Computed effects of antibody Fv edits on binding to an ArsR family regulator

The target is an ArsR family transcriptional regulator from Candidatus Cloacimonadota.

Target sequence: MKNKAVIDFDEIDRIIHEPARLKIMICLSMMYKIDFNGLLYHTKLSRGNLSVQLQRLEAAGYIEIEKTFEKRVPRTIAIITDAGTKALRIYKDNLRSILDSEKPE

Starting Fv, with heavy (HC) and light (LC) chains each numbered sequentially: VH: EVQLVESGGGLVQPGGSLRLSCAASGFILEDYQMNWVRQAPGKGLEWVANIHGGAGITYYVDSVRGRFTISRDNAKNSLYLQMNSLRAEDTAVYYCARLITSAGVNPEENKAYWGQGTLVTVSS VL: DIQMTQSPSTLSASVGDRVTITCRASQSIRSYLAWYQQKPRKAPKLLIYKASNLGSGVPSRFSGSGSGTEFTLTISSLQPDDFATYYCQQYKDFPRTFGGGTKVEIK

Predicted structure:
């Protein structure tokens, strides 16, 4: 494994590095897509907070939102994008590097 | 209020380089996907490049891949397009834009914003 | 890549006419389609998003319909201010792509 000699806090993705959005992104990385109620269940977020955070993730392009009906019940579905998957991997690598940092050369 | 102001266009020879800038105000640029869209004289619109919010993952139209680089400076709230190895077919008005990316859940996400455009002329 | 084919390329119509512009995608884009209006030497203006939703401040004479691969922009009663070029644009996949445009000429 290559050791990182530089700590760069500006490399931390501030879209993902927020407790609610991190939970959402991790859930979606495992499930690919999940509806609003499923996210409420897994993340334990309030309805209002979940809605706001989904909007922020969509604006960045990390997720897509689909509105659909299942058995005549409206459903809001969140889906992780290719960009979201890549961004989460980069976030994890950067955070791991910072947490495991060694002294500058 | 949201504003996008492009600059840096001009006349350049084939093979030359230009850097376009787009100063954004009224929103945090890093939070949104941002785009360059161009329009050759008398022709239609062509999407050129996108940079995602956050990590800044990028996408390009095939005709510019390897020659153009979209980037952003978060401290200056500014978007850039570095254009290298310019060709006559790159002659166009270049627009900075925050395009629709939403399913329509957020009223602010249901809006598109465009700059005034900056003309790039590649002439031999 | 998703190709967007727009028709007609030009149309002439009188004030008060119902105008229909069509846009076809080479593969399903579900409802991820926008319509733009552009006047000479101006930036495009959003008219319709997600195939059928009216953009902010857009007159109700504009409407959009369709899903999948076939989409329509309708102007129910053409006004003098509607002289412009209209573009559809898909935002389902990268690269983003526009239709070739429809120039609406008012007689």
């Amino acid at each position: 494994m290559k050791n990182k000699a530089v700590i760069d806090f500006d490399e931390i993705d501030r879209i993902i590095h927020e407790p609610a959005r991190l939970k959402i992104m991790i859930c979606l990385s495992m499930m690919y897509k999940i509806d609003f109620n499923g996210l409420l269940y897994h993340t334990k977020l309030s309805r209002g907070n979940l809605s706001v955070q989904l909007q922020r993730l969509e604006a960045a392009g990390y997720i897509e939102i689909e509105k659909t009906f299942e058995k005549r019940v409206p459903r809001t579905i969140a889906i992780i994008t290719d960009a979201g998957t890549k961004a989460l991997r980069i976030y994890k690598d950067n955070l791991r590097s910072i947490l495991d940092s060694e002294k500058p050369e | 209020e949201v504003q996008l102001v492009e600059s840096g266009g001009g006349l350049v020879q084939p093979g030359g380089s230009l850097r376009l800038s787009c100063a954004a105000s009224g929103f945090i640029l890093e939070d949104y996907q941002m785009n360059w869209v161009r329009q050759a004289p008398g022709k239609g619109l062509e999407w050129v490049a996108n940079i995602h919010g956050g990590a800044g993952i990028t996408y390009y139209v095939d005709s510019v891949r390897g020659r153009f680089t979209i980037s952003r400076d978060n401290a200056k709230n500014s978007l850039y397009l570095q254009m290298n190895s310019l060709r006559a077919e790159d002659t166009a008005v270049y627009y900075c834009a925050r395009l629709i990316t939403s399913a329509g859940v957020n009223p602010e996400e249901n809006k598109a914003y465009w700059g005034q455009g900056t003309l790039v002329t590649v002439s031999s | 890549d998703i190709q967007m084919t727009q028709s007609p390329s030009t149309l002439s119509a009188s004030v008060g006419d119902r105008v229909t512009i069509t846009c076809r995608a080479s593969q399903s884009i579900r409802s991820y389609l926008a319509w733009y209006q552009q006047k000479p030497r101006k930036a495009p203006k959003l008219l319709i998003y997600k195939a059928s939703n009216l953009g902010s401040g857009v007159p109700s004479r504009f409407s959009g319909s369709g899903s999948g691969t076939e989409f329509t922009l309708t102007i129910s009663s053409l006004q003098p201010d509607d002289f412009a070029t209209y573009y559809c644009q898909q935002y389902k996949d990268f690269p983003r792509t526009f239709g070739g445009g429809t120039k609406v000429e008012i007689k």

All structures are modeled, and all effects on binding are estimates that no experiment has tested.

(1) Candidate 1 makes edits HC G54D, HC E109D and LC R30K in the starting design, the initial reference. Predicted binding is sharply reduced. In the reference, HC Gly54 grazes target Asp13, Ile15 and Tyr62, HC Glu109 rests against target Ala59, and LC Arg30 forms a salt bridge with target Glu66. The candidate has no reliable pose, so its contacts are unknown. Two edits preserve charge, whereas G54D adds bulk and a negative charge near target Asp13, making it a plausible but unisolated cause.

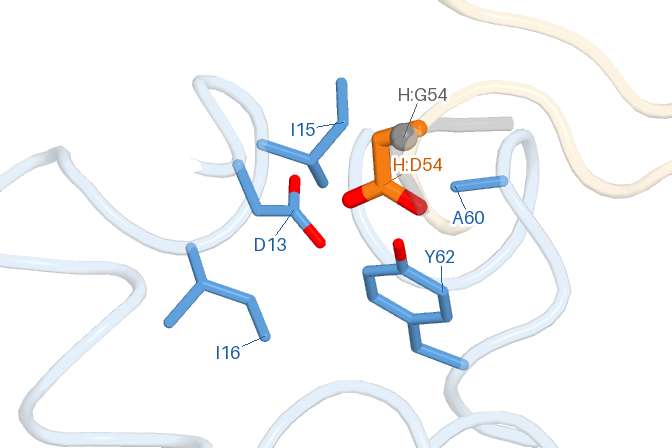
HC G54D overlaid on the reference pose near target Asp13, Ile15 and Tyr62, with the old residue gray, the new one orange and the target blue. Each close-up shows one of several predicted models, with close polar atoms joined by dashes; the text goes by what most predictions agree on, which may be fewer bonds.

(2) Candidate 2 carries HC H52Q and HC A112S. Relative to the reference, these edits strengthen the predicted association. HC His52 lies against target Gly61 and Ala83, while the more flexible Gln52 keeps only the Ala83 contact. HC position 112 has no persistent target contact as either residue, so the contacts do not explain the gain. Both edits are carried forward in the new reference.

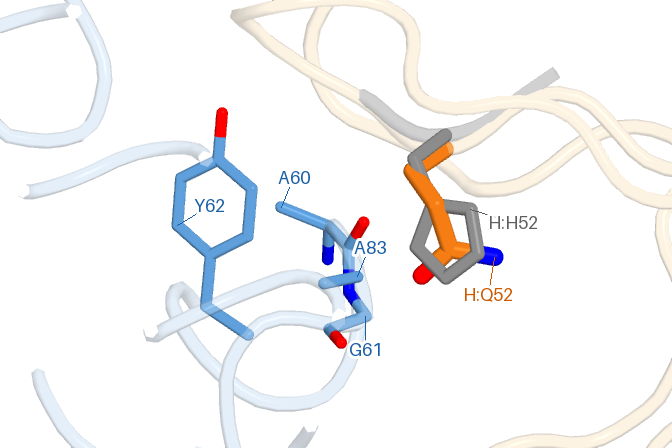
HC H52Q with target Gly61, Tyr62 and Ala83.

(3) Candidate 3, with HC Y32W and HC G53F, greatly underperforms the reference in predicted binding. HC Tyr32 sits on target Ala59, and the backbone of HC Gly53 hydrogen-bonds to the target Ala60 backbone and to Tyr62. The model cannot place the candidate with confidence. Backbone bonds require a close approach, which a phenyl ring at HC position 53 could obstruct, although the larger tryptophan may also contribute.

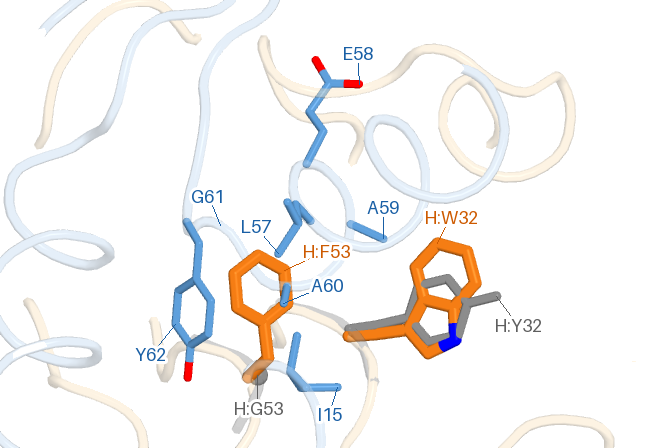
HC G53F and Y32W overlaid on the reference pose beside target Ala59, Ala60 and Tyr62.

(4) Candidate 4 pairs LC R30N with LC Y32R, a combination predicted to be roughly binding-neutral. LC Arg30 forms salt bridges with Glu64 and Glu66 on a target strand, whereas Asn30 only brushes Glu66. LC Arg32 takes over both bridges, packs against Glu64 and preserves the hydrogen bond that LC Tyr32 makes to the target Ile65 backbone. This acidic patch appears to accept a positive charge from either position. The reference is unchanged.

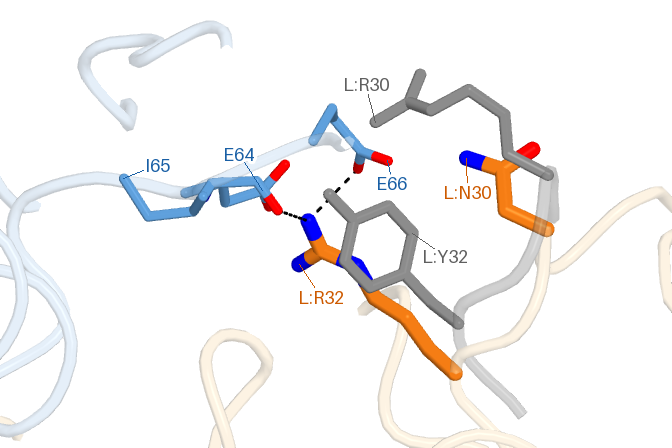
LC Y32R and R30N facing target Glu64, Ile65 and Glu66.

(5) For candidate 5, with HC Q33W, G54A and A55N, the computed call is that binding is far down. HC Gln33 hydrogen-bonds to the backbones of target Glu58 and Ala59 and lies against Ala60 and Gly61, where a helix gives way to a loop. HC Ala55 bonds through its backbone to target Tyr62 and touches Ala87, while HC Gly54 makes only glancing contact. No dependable pose emerges. All three edits enlarge residues near the target surface, so crowding is a reasonable inference.

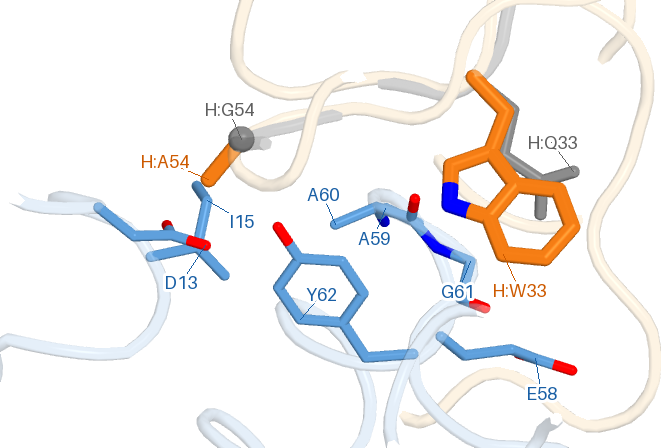
HC Q33W and G54A overlaid on the reference pose, with target Asp13, Ile15 and Glu58 through Tyr62.

(6) For candidate 6, with HC G53A and HC Y59V, predicted affinity falls steeply. HC Tyr59 only skims target Asp82 and Ala83, whereas HC Gly53 supplies backbone bonds to target Ala60 and Tyr62. The candidate's placement is uncertain. Together with candidate 3, this suggests that HC position 53 lacks room for even a methyl group, or needs a backbone conformation that favors glycine. An effect of Y59V cannot be excluded.

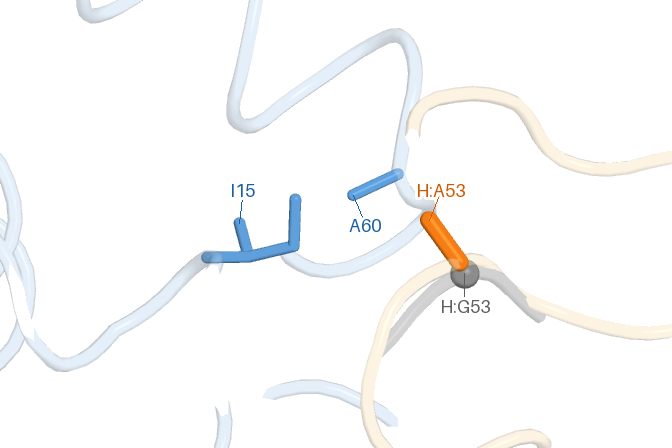
HC G53A next to target Ile15 and Ala60.

(7) Candidate 7 introduces HC E30R and HC I57R. Modeled binding is greatly reduced. In the reference, HC Glu30 packs against target Arg14 and forms a salt bridge with it, and HC Ile57 lies on Ala83 and Lys86 of a target helix. Each edit puts a positive charge near a basic target residue. Repulsion at either site could explain the result, but there is no trustworthy pose to confirm it.

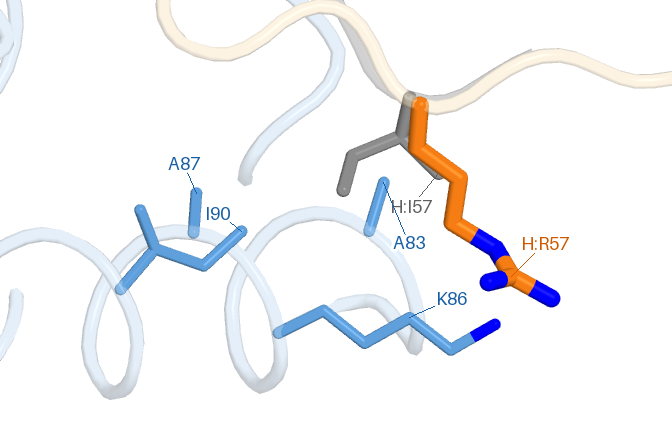
HC I57R overlaid on the reference pose against target Ala83, Lys86, Ala87 and Ile90.

(8) Candidate 8 carries HC G54R and HC S102R. Relative to the reference, these edits severely weaken the predicted association. HC Gly54 lies just within reach of target Asp13, and the HC Ser102 backbone hydrogen-bonds to target Glu58. Arginine would complement either acid, yet no reliable pose results. Since acidic, neutral and basic replacements of HC Gly54 all accompany large losses, space or backbone geometry may matter more there than charge.

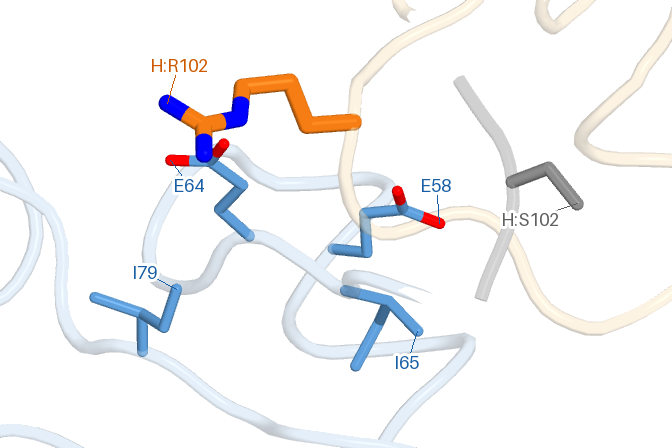
HC S102R overlaid on the reference pose near target Glu58, Glu64 and Ile65.

(9) Candidate 9, with HC V105I and LC K50H, outperforms the reference in predicted binding. HC Val105, in CDR-H3, only grazes target Ser51, Gln55 and Lys67. One carbon larger, Ile105 packs against target Leu54 and Ile65, plausibly filling a hydrophobic patch between helix and strand. LC Lys50 has no persistent contact, while His50 lightly touches target Lys67 and may ease repulsion. Elsewhere, HC Glu109 gains a hydrogen bond to target Gln55, and LC Lys92 gains a salt bridge to target Glu64. HC Asp31 loses its backbone bond to target Ala60, and LC Arg30 loses its bridge to target Glu66. Neither edit is isolated, and both pass into the new reference.

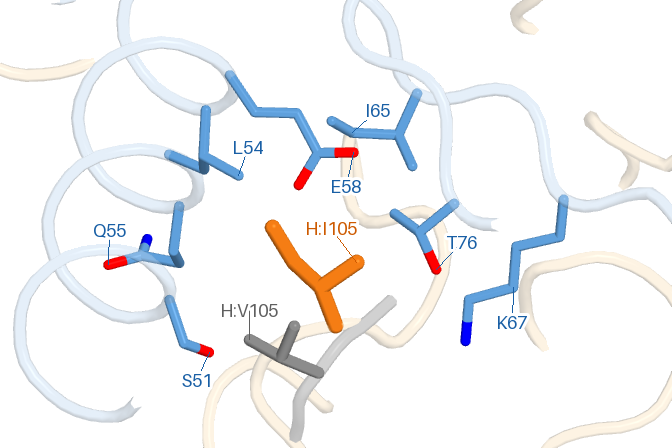
HC V105I among target Ser51, Leu54, Gln55, Ile65 and Lys67.

(10) Candidate 10 combines HC Y32F, N106R and E109D, which together are a predicted gain for binding. HC Phe32 keeps the tyrosine's contact with target Ala59, so the hydroxyl appears dispensable. HC Asn106 packs only against target Gln55, whereas the longer Arg106 extends along the helix over Ser51, Val52 and Gln55 and hydrogen-bonds to Ser51. The shorter HC Asp109 gives up the glutamate's hydrogen bond and most of its contact with target Gln55. The arginine's reach is the likeliest source of the gain, though it is not tested alone. E109D is evidently tolerable here, which shifts suspicion in candidate 1 toward the other edits. All three edits are carried forward in the new reference.

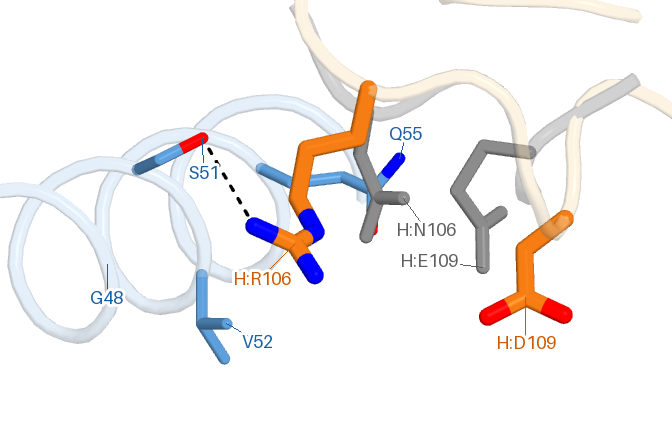
HC N106R and E109D along target Gly48, Ser51, Val52 and Gln55.

(11) For candidate 11, with HC G54L and LC Y32R, the computed call is that binding is sharply down. In the reference, HC Gly54 skirts target Asp13, Ile15 and Tyr62, and LC Tyr32 bonds to the target Ile65 backbone. The model finds no convincing pose. Because LC Y32R is accommodated in candidate 4, the leucine is the stronger suspect. The comparison is imperfect, however, since LC Arg30 is present here and the reference differs.

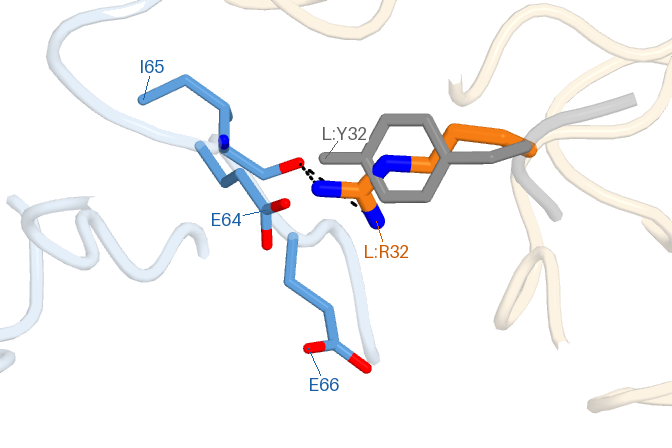
LC Y32R beside target Glu64, Ile65 and Glu66.

(12) For candidate 12, with HC G54N, A55V and G104Y, predicted affinity falls far below that of the reference. HC Gly54 and Ala55 lie by target Tyr62, with Ala55 also against Ala87, and HC Gly104 just reaches target Lys67. The new contacts cannot be determined reliably. The edits add bulk to both CDR-H2 and CDR-H3 and remove two flexible glycines, so either loop could be disturbed.

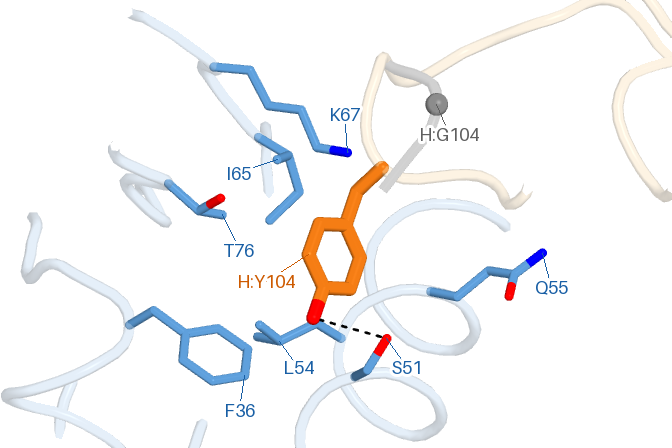
HC G104Y with target Leu54, Ile65, Lys67 and Thr76.

(13) Candidate 13 carries HC I28L, HC R106Y and LC Y32D. Predicted binding is reduced. HC Leu28 loses the isoleucine's faint contact with target Arg14. HC Tyr106 still covers target Ser51 and Gln55 but lacks the arginine's Ser51 hydrogen bond and Val52 contact. LC Asp32 loses the tyrosine's bond to the target Ile65 backbone and places a negative charge near target Glu64. Packing also lapses between HC Ile105 and target Leu54 and Gln55, and between HC Asp31 and target Ile15. Lost bonds and charge repulsion probably both contribute, and the reference stands.

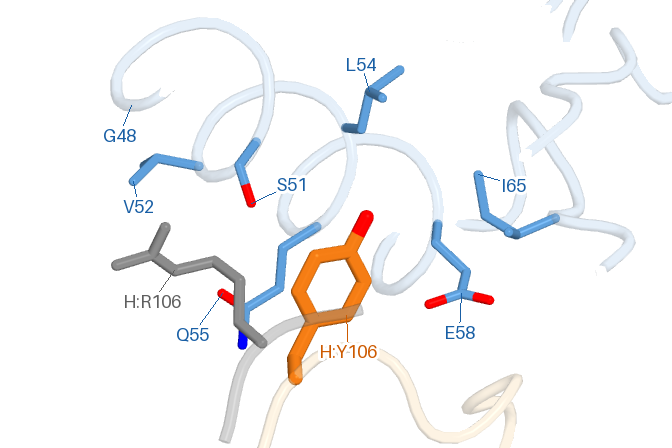
HC R106Y with target Ser51, Val52, Leu54 and Gln55.

(14) Candidate 14 makes edits HC F32I, I105P and E108S. Relative to the reference, these weaken the predicted association. HC Ile32 retains the contact with target Ala59. HC Ile105 packs against target Leu54, Gln55 and Ile65, whereas Pro105 only skims this area. HC Ser108 loses the backbone bond that Glu108 makes to target Gln55. HC Arg106 also disengages from target Ser51, and HC Asp31 from target Ile15. New hydrogen bonds, from HC Asp31 to target Ala60 and from HC Ser102 to target Glu58 and Ile65, apparently do not compensate. The pattern suggests that CDR-H3 sits less snugly on the helix, and the edits are dropped.

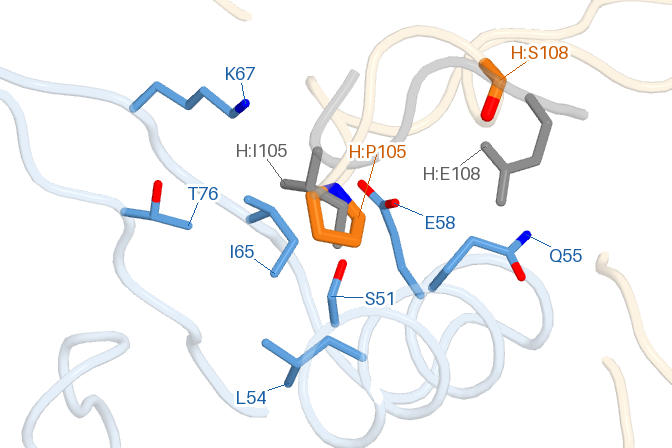
HC I105P and E108S near target Ser51, Leu54, Gln55 and Ile65.

(15) Candidate 15, with HC G54Y and LC R30S, greatly underperforms the reference in predicted binding. LC Arg30 bridges to target Glu64 and rests on Glu66, and serine offers neither its charge nor its reach. A tyrosine replacing HC Gly54 could crowd target Asp13, Ile15 and Tyr62. With no reliable pose, the two effects cannot be separated, though the result matches every other HC Gly54 replacement.

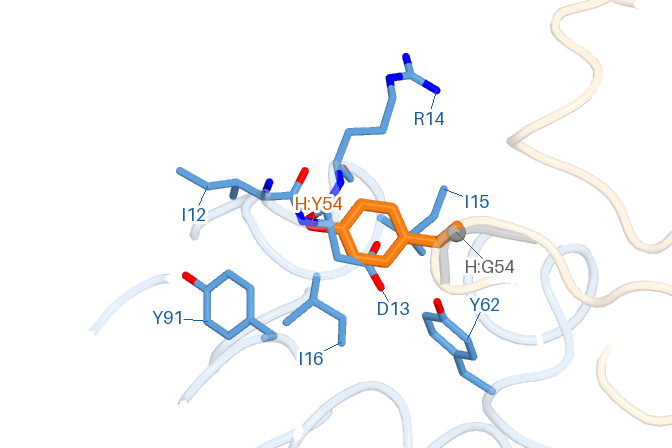
HC G54Y overlaid on the reference pose near target Asp13, Ile15, Tyr62 and Tyr91.

(16) Candidate 16 pairs HC D31S with HC Q33N, a large predicted loss for binding. HC Asp31 forms a salt bridge with target Arg56 and packs against Ile15, while HC Gln33 engages target Glu58 through Gly61. The candidate's pose is unresolved. Serine cannot form the salt bridge, and asparagine may be too short to reach the target Glu58 backbone. With candidate 5, this suggests that HC position 33 needs a close match in size, although neither candidate isolates it.

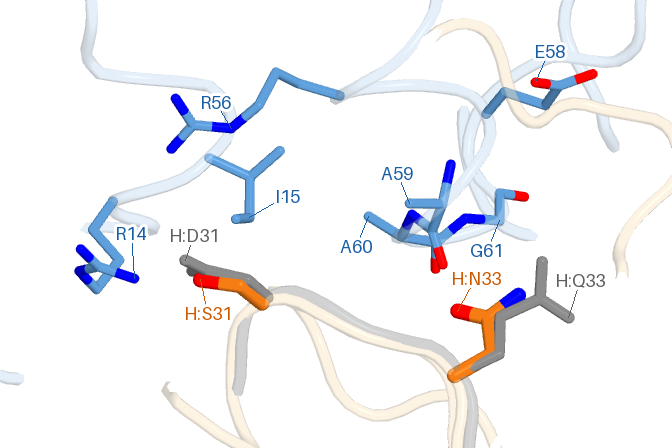
HC Q33N and D31S overlaid on the reference pose, with target Ile15, Arg56 and Glu58 through Gly61.

Candidate 10 is the best design overall, with a confidently modeled interface and much stronger predicted binding than the start. It carries HC Y32F, H52Q, V105I, N106R, E109D and A112S, together with LC K50H.

Final sequence: VH: EVQLVESGGGLVQPGGSLRLSCAASGFILEDFQMNWVRQAPGKGLEWVANIQGGAGITYYVDSVRGRFTISRDNAKNSLYLQMNSLRAEDTAVYYCARLITSAGIRPEDNKSYWGQGTLVTVSS VL: DIQMTQSPSTLSASVGDRVTITCRASQSIRSYLAWYQQKPRKAPKLLIYHASNLGSGVPSRFSGSGSGTEFTLTISSLQPDDFATYYCQQYKDFPRTFGGGTKVEIK

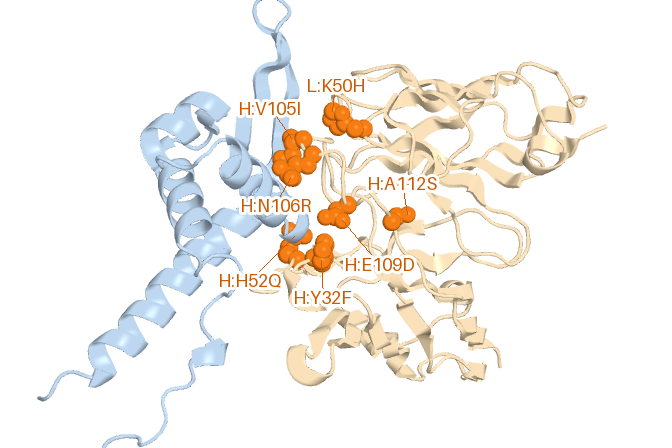
The final complex, with the target pale blue, the binder pale orange and side chains that differ from the start as orange spheres.

Every candidate combines edits, so preferences at single positions are inferences. Around target Glu58 through Tyr62, the predictions favor a close fit built on backbone hydrogen bonds, with glutamine at HC 33, glycines at HC 53 and 54, and a small residue at HC 55. Phenylalanine at HC 32 covers target Ala59, and glutamine at HC 52 and isoleucine at HC 57 meet target Ala83. In CDR-H3, they favor a branched hydrophobic residue at HC 105 against target Leu54 and Ile65, and a long hydrogen-bond donor such as arginine at HC 106, reaching target Ser51. They also favor complementary charge, with HC Asp31 opposite target Arg56, and LC Arg30 and Lys92 opposite target Glu64, beside the bond from LC Tyr32 to the target Ile65 backbone. They disfavor any side chain at HC 53 or 54, resizing HC Gln33, proline at HC 105, positive charge facing target Arg14 or Lys86, and negative charge facing target Glu64.